Fitting a small helical binder to RecX

A tyrosine sits at the start of a helix on RecX, beside a greasy patch ringed with lysines and arginines. That surface is the site for this design. The target is the regulatory protein RecX from Bacteroidota, possibly just one domain of it, and the binder is an 86-residue miniprotein. All the structures and binding effects here are computed, and none has been measured.

Target sequence: MNTKRTGYLDEKIALVRAQRLCSRREKCISEVRKDLVRWNVDPGSMEEIVKTLVRQGYIDEERYAVTFARDRVHLNRWGLRKVEYALKSKGISASNIKKAIDEVRELVSLESICDLMEKKARSVKYSNPEELKVKLIRFGLSRGFTYDEVSAAVDIIIRR

Starting binder: DDDDDDDDEFYDRYAKEVLEERAEEFKKGSPEEQEILGLQLIELLAALGVMSREEGKELFRELSSESGPEDALEELQEILEEFERR

In silico complex, binder last:
């Protein structure tokens, strides 16, 4: 029986390499699958490698989602809708997305949104308050804040 | 790295979702609610580029007028229907 095919990366070598990458940085299943494809791992071996990584705790998609959400909200100042969208695009389950959003919900405050909007207001060109309002709404939505959050923050900034 | 390339795709999808949600709220509203929600919706439509800033200002003024908001509300509904067909 031939356990290694011409051109395929050895399964044991791929597992060790994946373990090393997961130790350096959190990885979700879809990211590891992309790595395995890029490394030319035998497709028949990929699911078993992923199962092993999950069983060993190298991949934990709840931990991944929570870590991702915390990093994006705290460091990149994303709104929760952008976090949700990104996690969906990575194939994270609805259940784990909900857990991640619940963990970071209190980190997104009106005060922090206003601070971000004030900085934006100082950098954009506008001729009147209505033009500024339009630009701030677009900016806030692009960061993934809800329309209600954006509207409330813009109203505060325009009154000042 | 993959997250950086998604910003334009995220915005396009999210902006459409926000507009659709606010449009549904507007359509369900009483005439009095529609006048208030319509003003907010016009600002959102202008921010998203669905209407020009000048069109938004004129429609905003018409909807705010005491003399005939009904035509402005109907025009807003037509604009929303055209957007939804895109």
């Amino acid at each position: 029986m031939n356990t290694k095919r011409t051109g395929y990366l050895d399964e044991k070598i791929a597992l060790v390499r994946a373990q090393r990458l997961c130790s350096r940085r959190e990885k979700c299943i879809s990211e590891v699958r992309k790595d395995l494809v890029r490394w030319n791992v035998d497709p028949g071996s990929m699911e078993e490698i992923v199962k092993t990584l999950v069983r060993q705790g190298y991949i934990d998609e709840e931990r991944y989602a929570v870590t991702f959400a915390r990093d994006r909200v705290h460091l990149n100042r994303w709104g929760l809708r952008k976090v949700e969208y990104a996690l969906k695009s990575k194939g994270i389950s609805a259940s784990n997305i909900k857990k991640a959003i619940d963990e970071v919900r209190e980190l997104v405050s009106l005060e922090s949104i206003c601070d971000l909007m004030e900085k934006k207001a100082r950098s954009v060109k506008y001729s009147n308050p209505e033009e500024l309002k339009v630009k701030l709404i677009r900016f806030g939505l692009s960061r993934g804040f809800t329309y209600d959050e954006v509207s409330a923050a813009v109203d505060i900034i325009i009154r000042r | 790295d993959d997250d950086d390339d998604d910003d334009d795709e995220f915005y396009d999808r999210y902006a459409k979702e926000v507009l659709e949600e606010r449009a549904e709220e507007f359509k369900k509203g009483s005439p009095e609610e529609q006048e208030i929600l319509g003003l907010q919706l016009i600002e959102l439509l202008a921010a998203l580029g669905v209407m020009s800033r000048e069109e938004g200002k004129e429609l905003f003024r018409e909807l705010s007028s005491e003399s005939g908001p009904e035509d402005a509300l109907e025009e807003l509904q037509e604009i929303l229907e055209e957007f939804e067909r895109r």

That tyrosine is the target's Tyr147, and the binder's first two helices meet around it. The first helix also lays Phe10, Tyr11 and Tyr14 across the target, while the second reaches toward the target's Lys133, Val134 and Ile137. Each round mutates the best design so far and is compared with it.

Is Tyr11→Phe predicted to give a stronger binder, a weaker binder or no change? A stronger one, and it is kept. The binder's Tyr11 lies against the target's Arg138, Leu141 and Ser142 and hydrogen-bonds to the arginine. Phenylalanine gives up that bond but keeps the same neighbors. The ring seems to be what counts, and the hydroxyl may cost more to pull out of water than its bond repays.

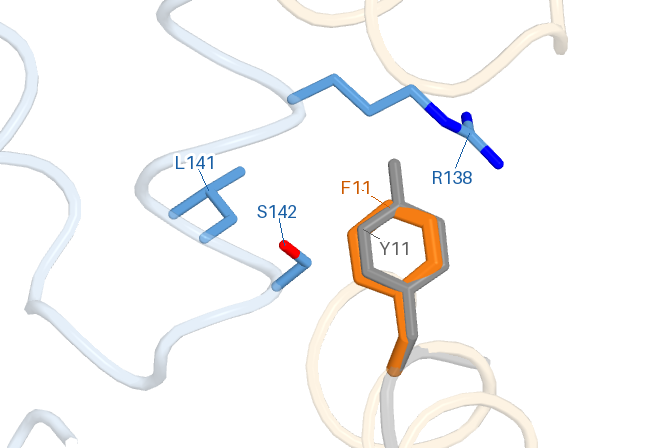
Tyr11→Phe beside the target's Arg138, Leu141 and Ser142, with the old side chain in gray, the new one in orange and target residues in blue. Each close-up shows one of several predicted models, with close polar atoms joined by dashes; only those that persist from model to model count as bonds in the text.

Does Glu9→Val reduce predicted binding? No, binding holds about level, and the mutation is not carried forward. Glutamate and valine both only graze the target's Tyr85, so this first-helix position probably has too little contact for its chemistry to matter much.

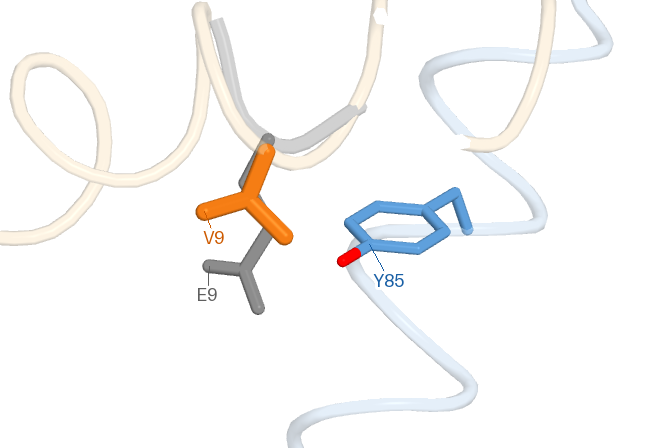
Glu9→Val near the target's Tyr85.

True or false: is Arg13→Lys + Tyr14→Leu + Ala46→Met modelled to bind less tightly? True, by a wide margin, so the set is dropped. Lys13 still leans on the target's Tyr85, and Met46 gains a firmer contact with its Val134. But where Tyr14 touches the target's Arg81, Leu141, Gly144 and Phe145 and hydrogen-bonds to the Phe145 backbone, leucine reaches only Arg81. The binder also shifts. Position 14 is the obvious suspect, though this round cannot separate the three changes.

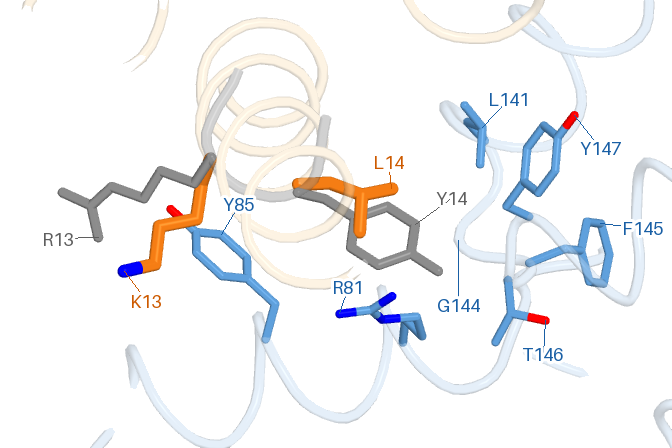
Tyr14→Leu and Arg13→Lys with the target's Arg81, Tyr85, Leu141, Gly144 and Phe145.

Does Leu41→Met lower the binder's computed affinity? No, it raises it, and Met41 joins the best design so far. Neither residue at this second-helix position makes steady contact with the target. Elsewhere, the binder's Glu43 gains a hydrogen bond to the target's Tyr147 and its Arg53 a salt bridge to the target's Glu130, while its Ala47 loses touch with the target's Val134 and Ile137. Flexible methionine may let the helices settle differently, but the contacts give no direct explanation.

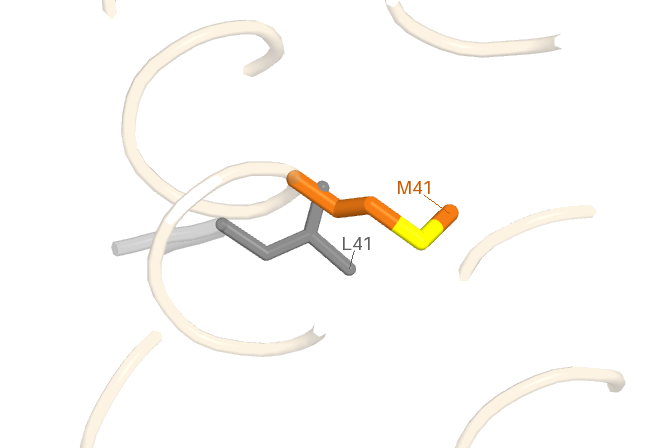
Leu41→Met, with no target residue close enough to draw.

Where does Tyr14→Leu alone fall in the predictions: stronger, weaker or unchanged? Much weaker, and tyrosine stays. This time leucine touches only the target's Leu141, and the backbone hydrogen bond is gone again. The swap is enough for a large loss by itself, probably because leucine has neither the ring's broad face nor a polar tip.

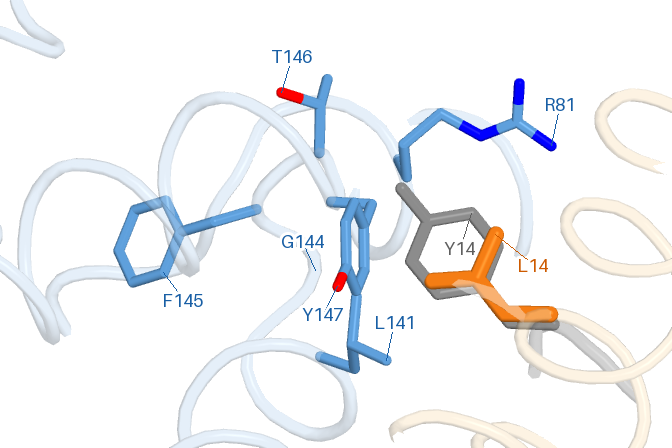
Tyr14→Leu with the target's Arg81, Leu141, Gly144 and Phe145.

Is Asp6→Tyr + Phe10→Val + Ala46→Arg expected to reduce binding? Yes, sharply, and none of the three is kept. Tyr6 finds new contacts with the target's Arg138 and Ser142, and Arg46 forms a salt bridge with its Glu130. Val10, however, holds only the target's Lys82 and Tyr85, losing the ring's contacts with Arg81, Ser142 and Gly144. The binder's Tyr14 also loses its hold on the target's Phe145. Phe10 may help seat that neighbor, though no mutation here is tested alone.

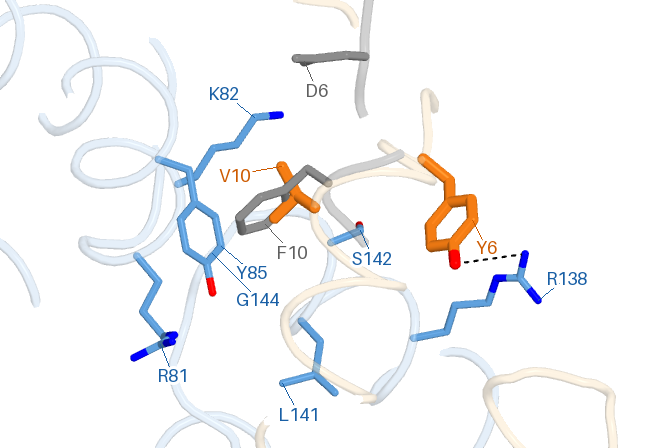
Phe10→Val and Asp6→Tyr with the target's Arg81, Lys82, Tyr85, Arg138 and Ser142.

True or false: does Phe11→Tyr make predicted binding less tight? True, so phenylalanine remains. The restored tyrosine lies against the same target residues, Arg138, Leu141 and Ser142, now without a hydrogen bond to the arginine. This agrees with the first round: bonded or not, the hydroxyl appears to be a burden here.

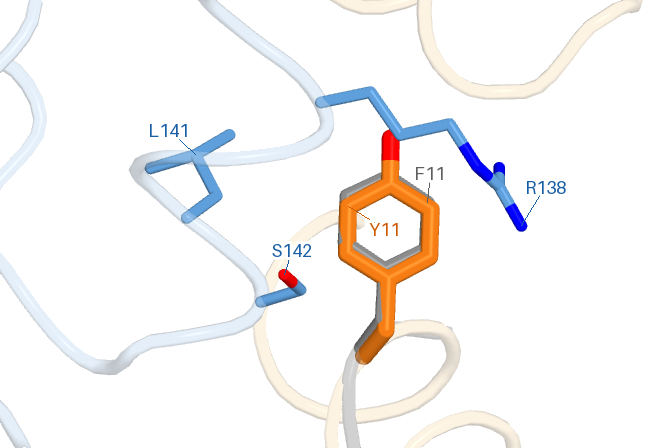
Phe11→Tyr with the target's Arg138, Leu141 and Ser142.

Does Asp7→Ser reduce the modelled affinity? No, it leaves it about as it is, and the design keeps Asp7. That aspartate, in the binder's acidic opening loop, forms a salt bridge with the target's Lys82, whereas serine just brushes Lys82 and Ser142. Salt bridges exposed to water often contribute little, which may be the case here.

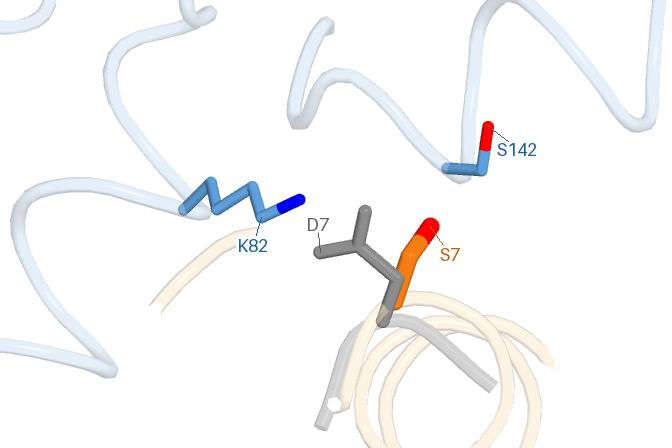
Asp7→Ser near the target's Lys82 and Ser142.

Stronger, weaker or no change: what is predicted for Asp7→Asn + Phe11→Tyr + Tyr14→Ile? Far weaker, and the set is discarded. The binder has no reliable placement on the target, so its new contacts cannot be read. Earlier rounds suggest that losing Tyr14 and restoring the hydroxyl at position 11 both hurt, but their shares are unknown.

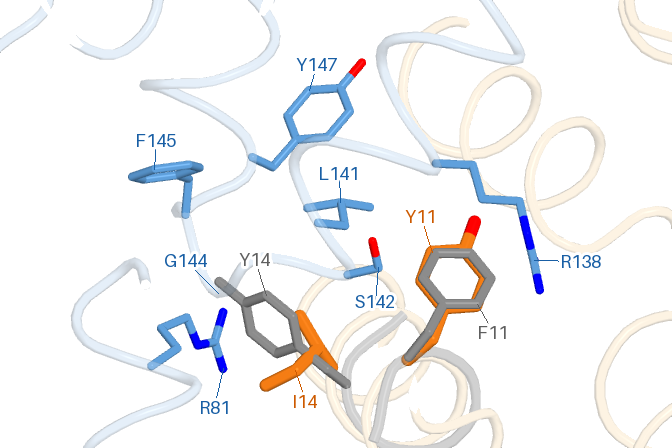
Tyr14→Ile and Phe11→Tyr with the target's Arg81, Arg138, Leu141 and Phe145.

Does Leu39→Glu reduce computed binding? Yes, and leucine stays. Neither side chain at this second-helix position touches the target steadily. Farther along, the binder's Arg53 and Glu54 lose contact with the target's Lys133 and Glu130, respectively. A charge here might disturb the binder's own packing, but the contacts leave the cause open.

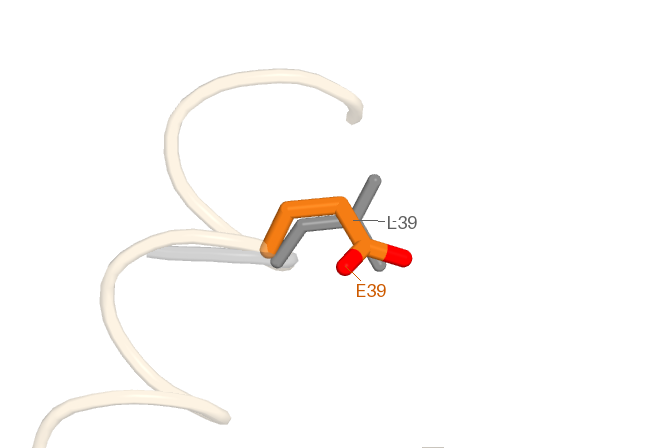
Leu39→Glu, with no target residue near enough to show.

True or false: is the Ala47→Trp variant predicted to bind less tightly? True, and it is set aside. The binder's Ala47 rests against the target's Arg138, with a backbone hydrogen bond to it. Tryptophan spreads over the target's Val134, Ile137, Arg138 and Leu141, but the binder moves. Its Glu43 loses the salt bridge to the target's Lys133, and its Glu43 and Leu44 both let go of the target's Tyr147. The big ring seems to win local contact by levering the helix out of place.

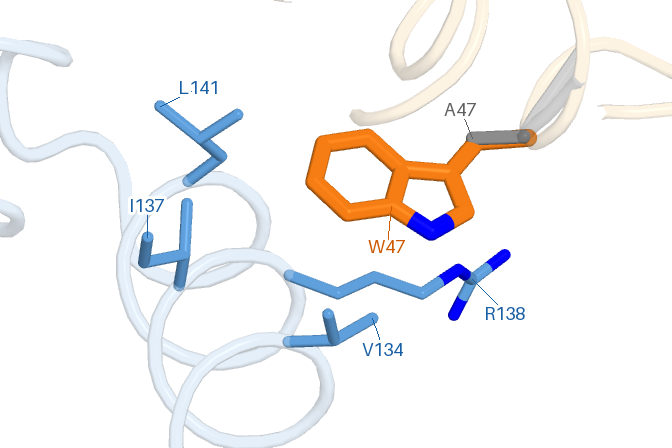
Ala47→Trp with the target's Val134, Ile137, Arg138 and Leu141, with the old binder laid onto the new pose.

Does Asp3→Ile + Arg22→Lys + Glu43→Asp reduce the expected affinity? No, it raises it, and all three are carried forward. Position 3 has no steady target contact just before or after the change. Lys22 stays against the target's Tyr147 but lacks arginine's salt bridge to its Asp148. Asp43 keeps the salt bridge to the target's Lys133 and trades a hydrogen bond with Tyr147 for contact with Ile137. The binder's Asp7 also loses its salt bridge. The shorter acid may fit more snugly, but the gain belongs to the set as a whole.

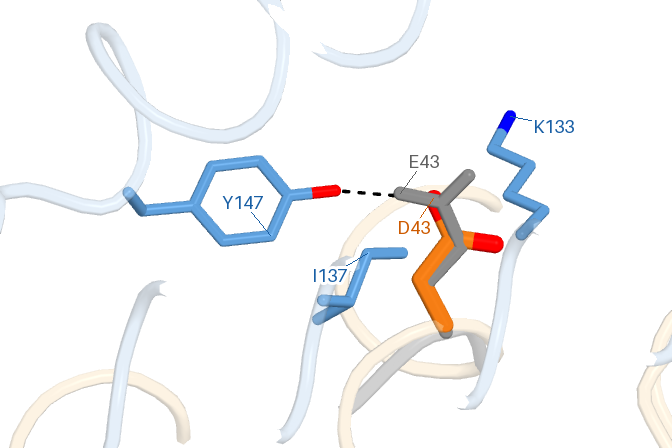
Glu43→Asp with the target's Lys133, Ile137 and Tyr147.

Does Ile3→Glu come out as a stronger binder, a weaker one or neither in the model? Neither, so Ile3 stays. Where isoleucine has no steady partner, glutamate forms a salt bridge with the target's Arg72 and lies against its Trp78. The binder's opening loop is probably mobile, and pinning it down may cost about as much as those contacts return.

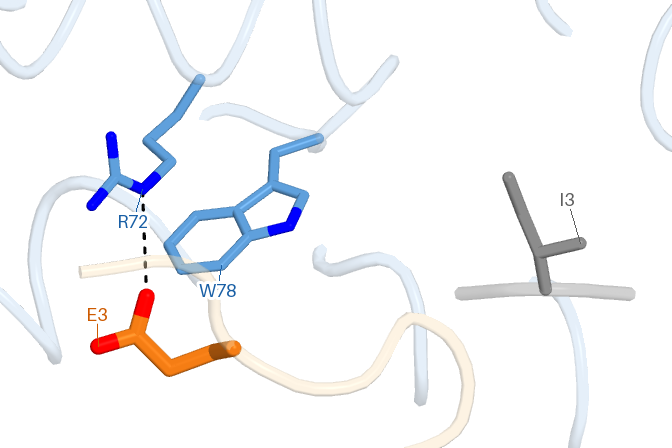
Ile3→Glu with the target's Arg72 and Trp78, with the old binder overlaid on the new pose.

Does Ile3→Glu + Asp8→Arg + Tyr14→Asn reduce predicted binding? Yes, greatly, and the set is dropped. Glu3 finds no steady partner this time. The binder's Asp8 has a salt bridge with the target's Arg138, and arginine replaces it with two positive charges side by side. Asn14 hydrogen-bonds to the target's Arg81 and Leu141 backbone but loses Gly144 and Phe145. Either the repulsion or the missing ring could contribute.

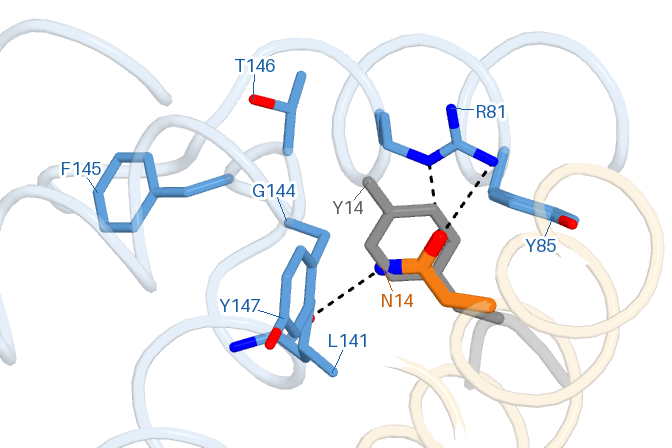
Tyr14→Asn with the target's Arg81, Leu141, Gly144 and Phe145.

True or false: is Tyr14→Asn alone computed to bind less tightly? True, far less, and tyrosine stays again. Asparagine makes the same hydrogen bonds to the target's Arg81 and Leu141 backbone, yet the ring's packing and the bond to the target's Phe145 are gone. Since greasy leucine and polar asparagine both fall well short, this spot appears to need tyrosine's combination of size, flatness and reach.

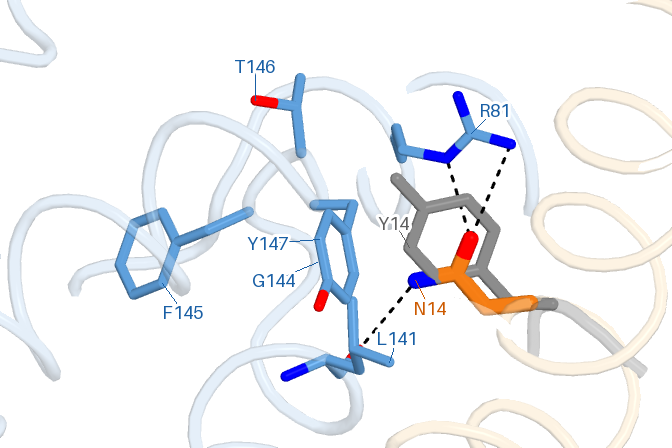
Tyr14→Asn on its own, with the target's Arg81, Leu141, Gly144 and Phe145.

Does Asp2→Trp + Phe10→Ile + Arg13→Ile lower the predicted affinity? Yes, by a lot, and none is retained. Trp2, like the aspartate it replaces, makes no steady target contact. Ile10 keeps the target's Tyr85 but loses its Lys82, Ser142 and Gly144, and Ile13 only skims the Tyr85 that arginine rests on. The binder's Tyr14 again comes away from the target's Phe145, as it does alongside Val10. That repetition hints that the two rings work together, although other mutations are present both times.

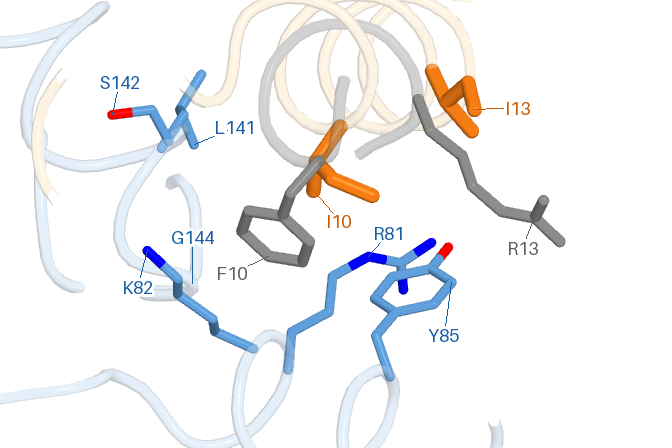
Phe10→Ile and Arg13→Ile with the target's Lys82, Tyr85, Ser142 and Gly144.

Is Leu39→Tyr modelled as stronger, weaker or unchanged? Essentially unchanged, so leucine is retained. Neither residue has steady contact with the target. Given the loss with glutamate, this position may accept a large uncharged side chain more readily than an acid.

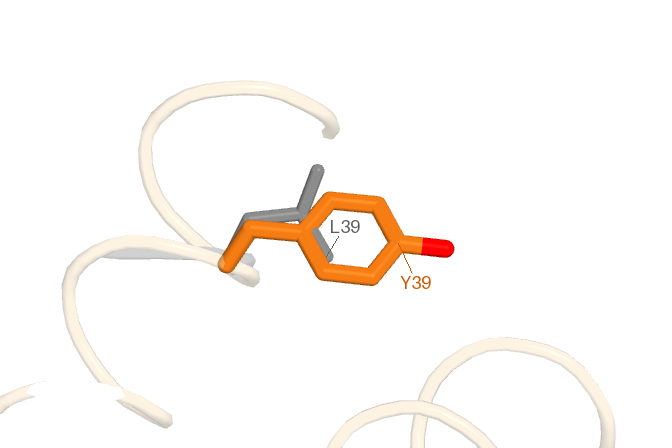
Leu39→Tyr, with no target residue within drawing range.

The best design overall carries Asp3→Ile + Tyr11→Phe + Arg22→Lys + Leu41→Met + Glu43→Asp. It is predicted to bind far better than the starting design, and its interface is modelled with confidence.

Final binder: DDIDDDDDEFFDRYAKEVLEEKAEEFKKGSPEEQEILGLQMIDLLAALGVMSREEGKELFRELSSESGPEDALEELQEILEEFERR

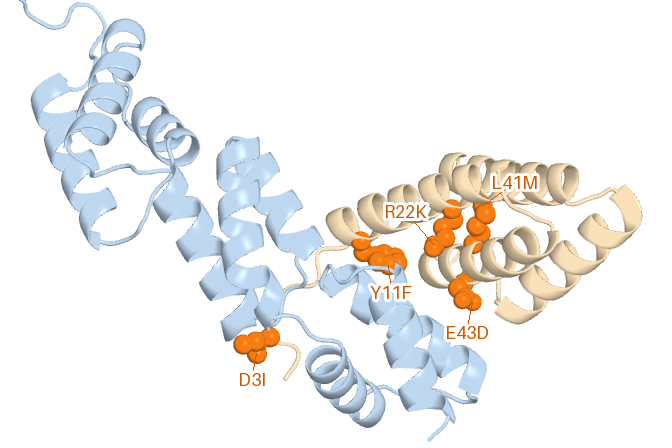
The whole final complex, with the target in pale blue, the binder in pale orange and side chains that differ from the start as orange spheres.

For this target, the predictions favor a row of aromatic rings on the binder's first helix. The evidence is strongest for tyrosine at 14, covering the target's Arg81, Leu141 and Gly144 and bonding to its Phe145 backbone. Position 11 prefers phenylalanine to tyrosine against the target's Arg138, Leu141 and Ser142. Phenylalanine at 10, beside the target's Lys82 and Tyr85, also looks important, though it is only ever changed in combination.

Around that core, the favored design surrounds the target's Tyr147 with the binder's Val18, Lys22, Gln40 and Leu44. It keeps a small residue at 47, methionine at 41 and an uncharged side chain at 39. Its Asp8 and Asp43 pair with the target's Arg138 and Lys133, and its Arg53 and Lys57 with the target's Glu130, though none of these pairs is tested alone. The predictions argue against shrinking the rings, adding tryptophan's bulk at 47 or putting an acid at 39, and they show little reward for salt bridges from positions 3 and 7 in the opening loop.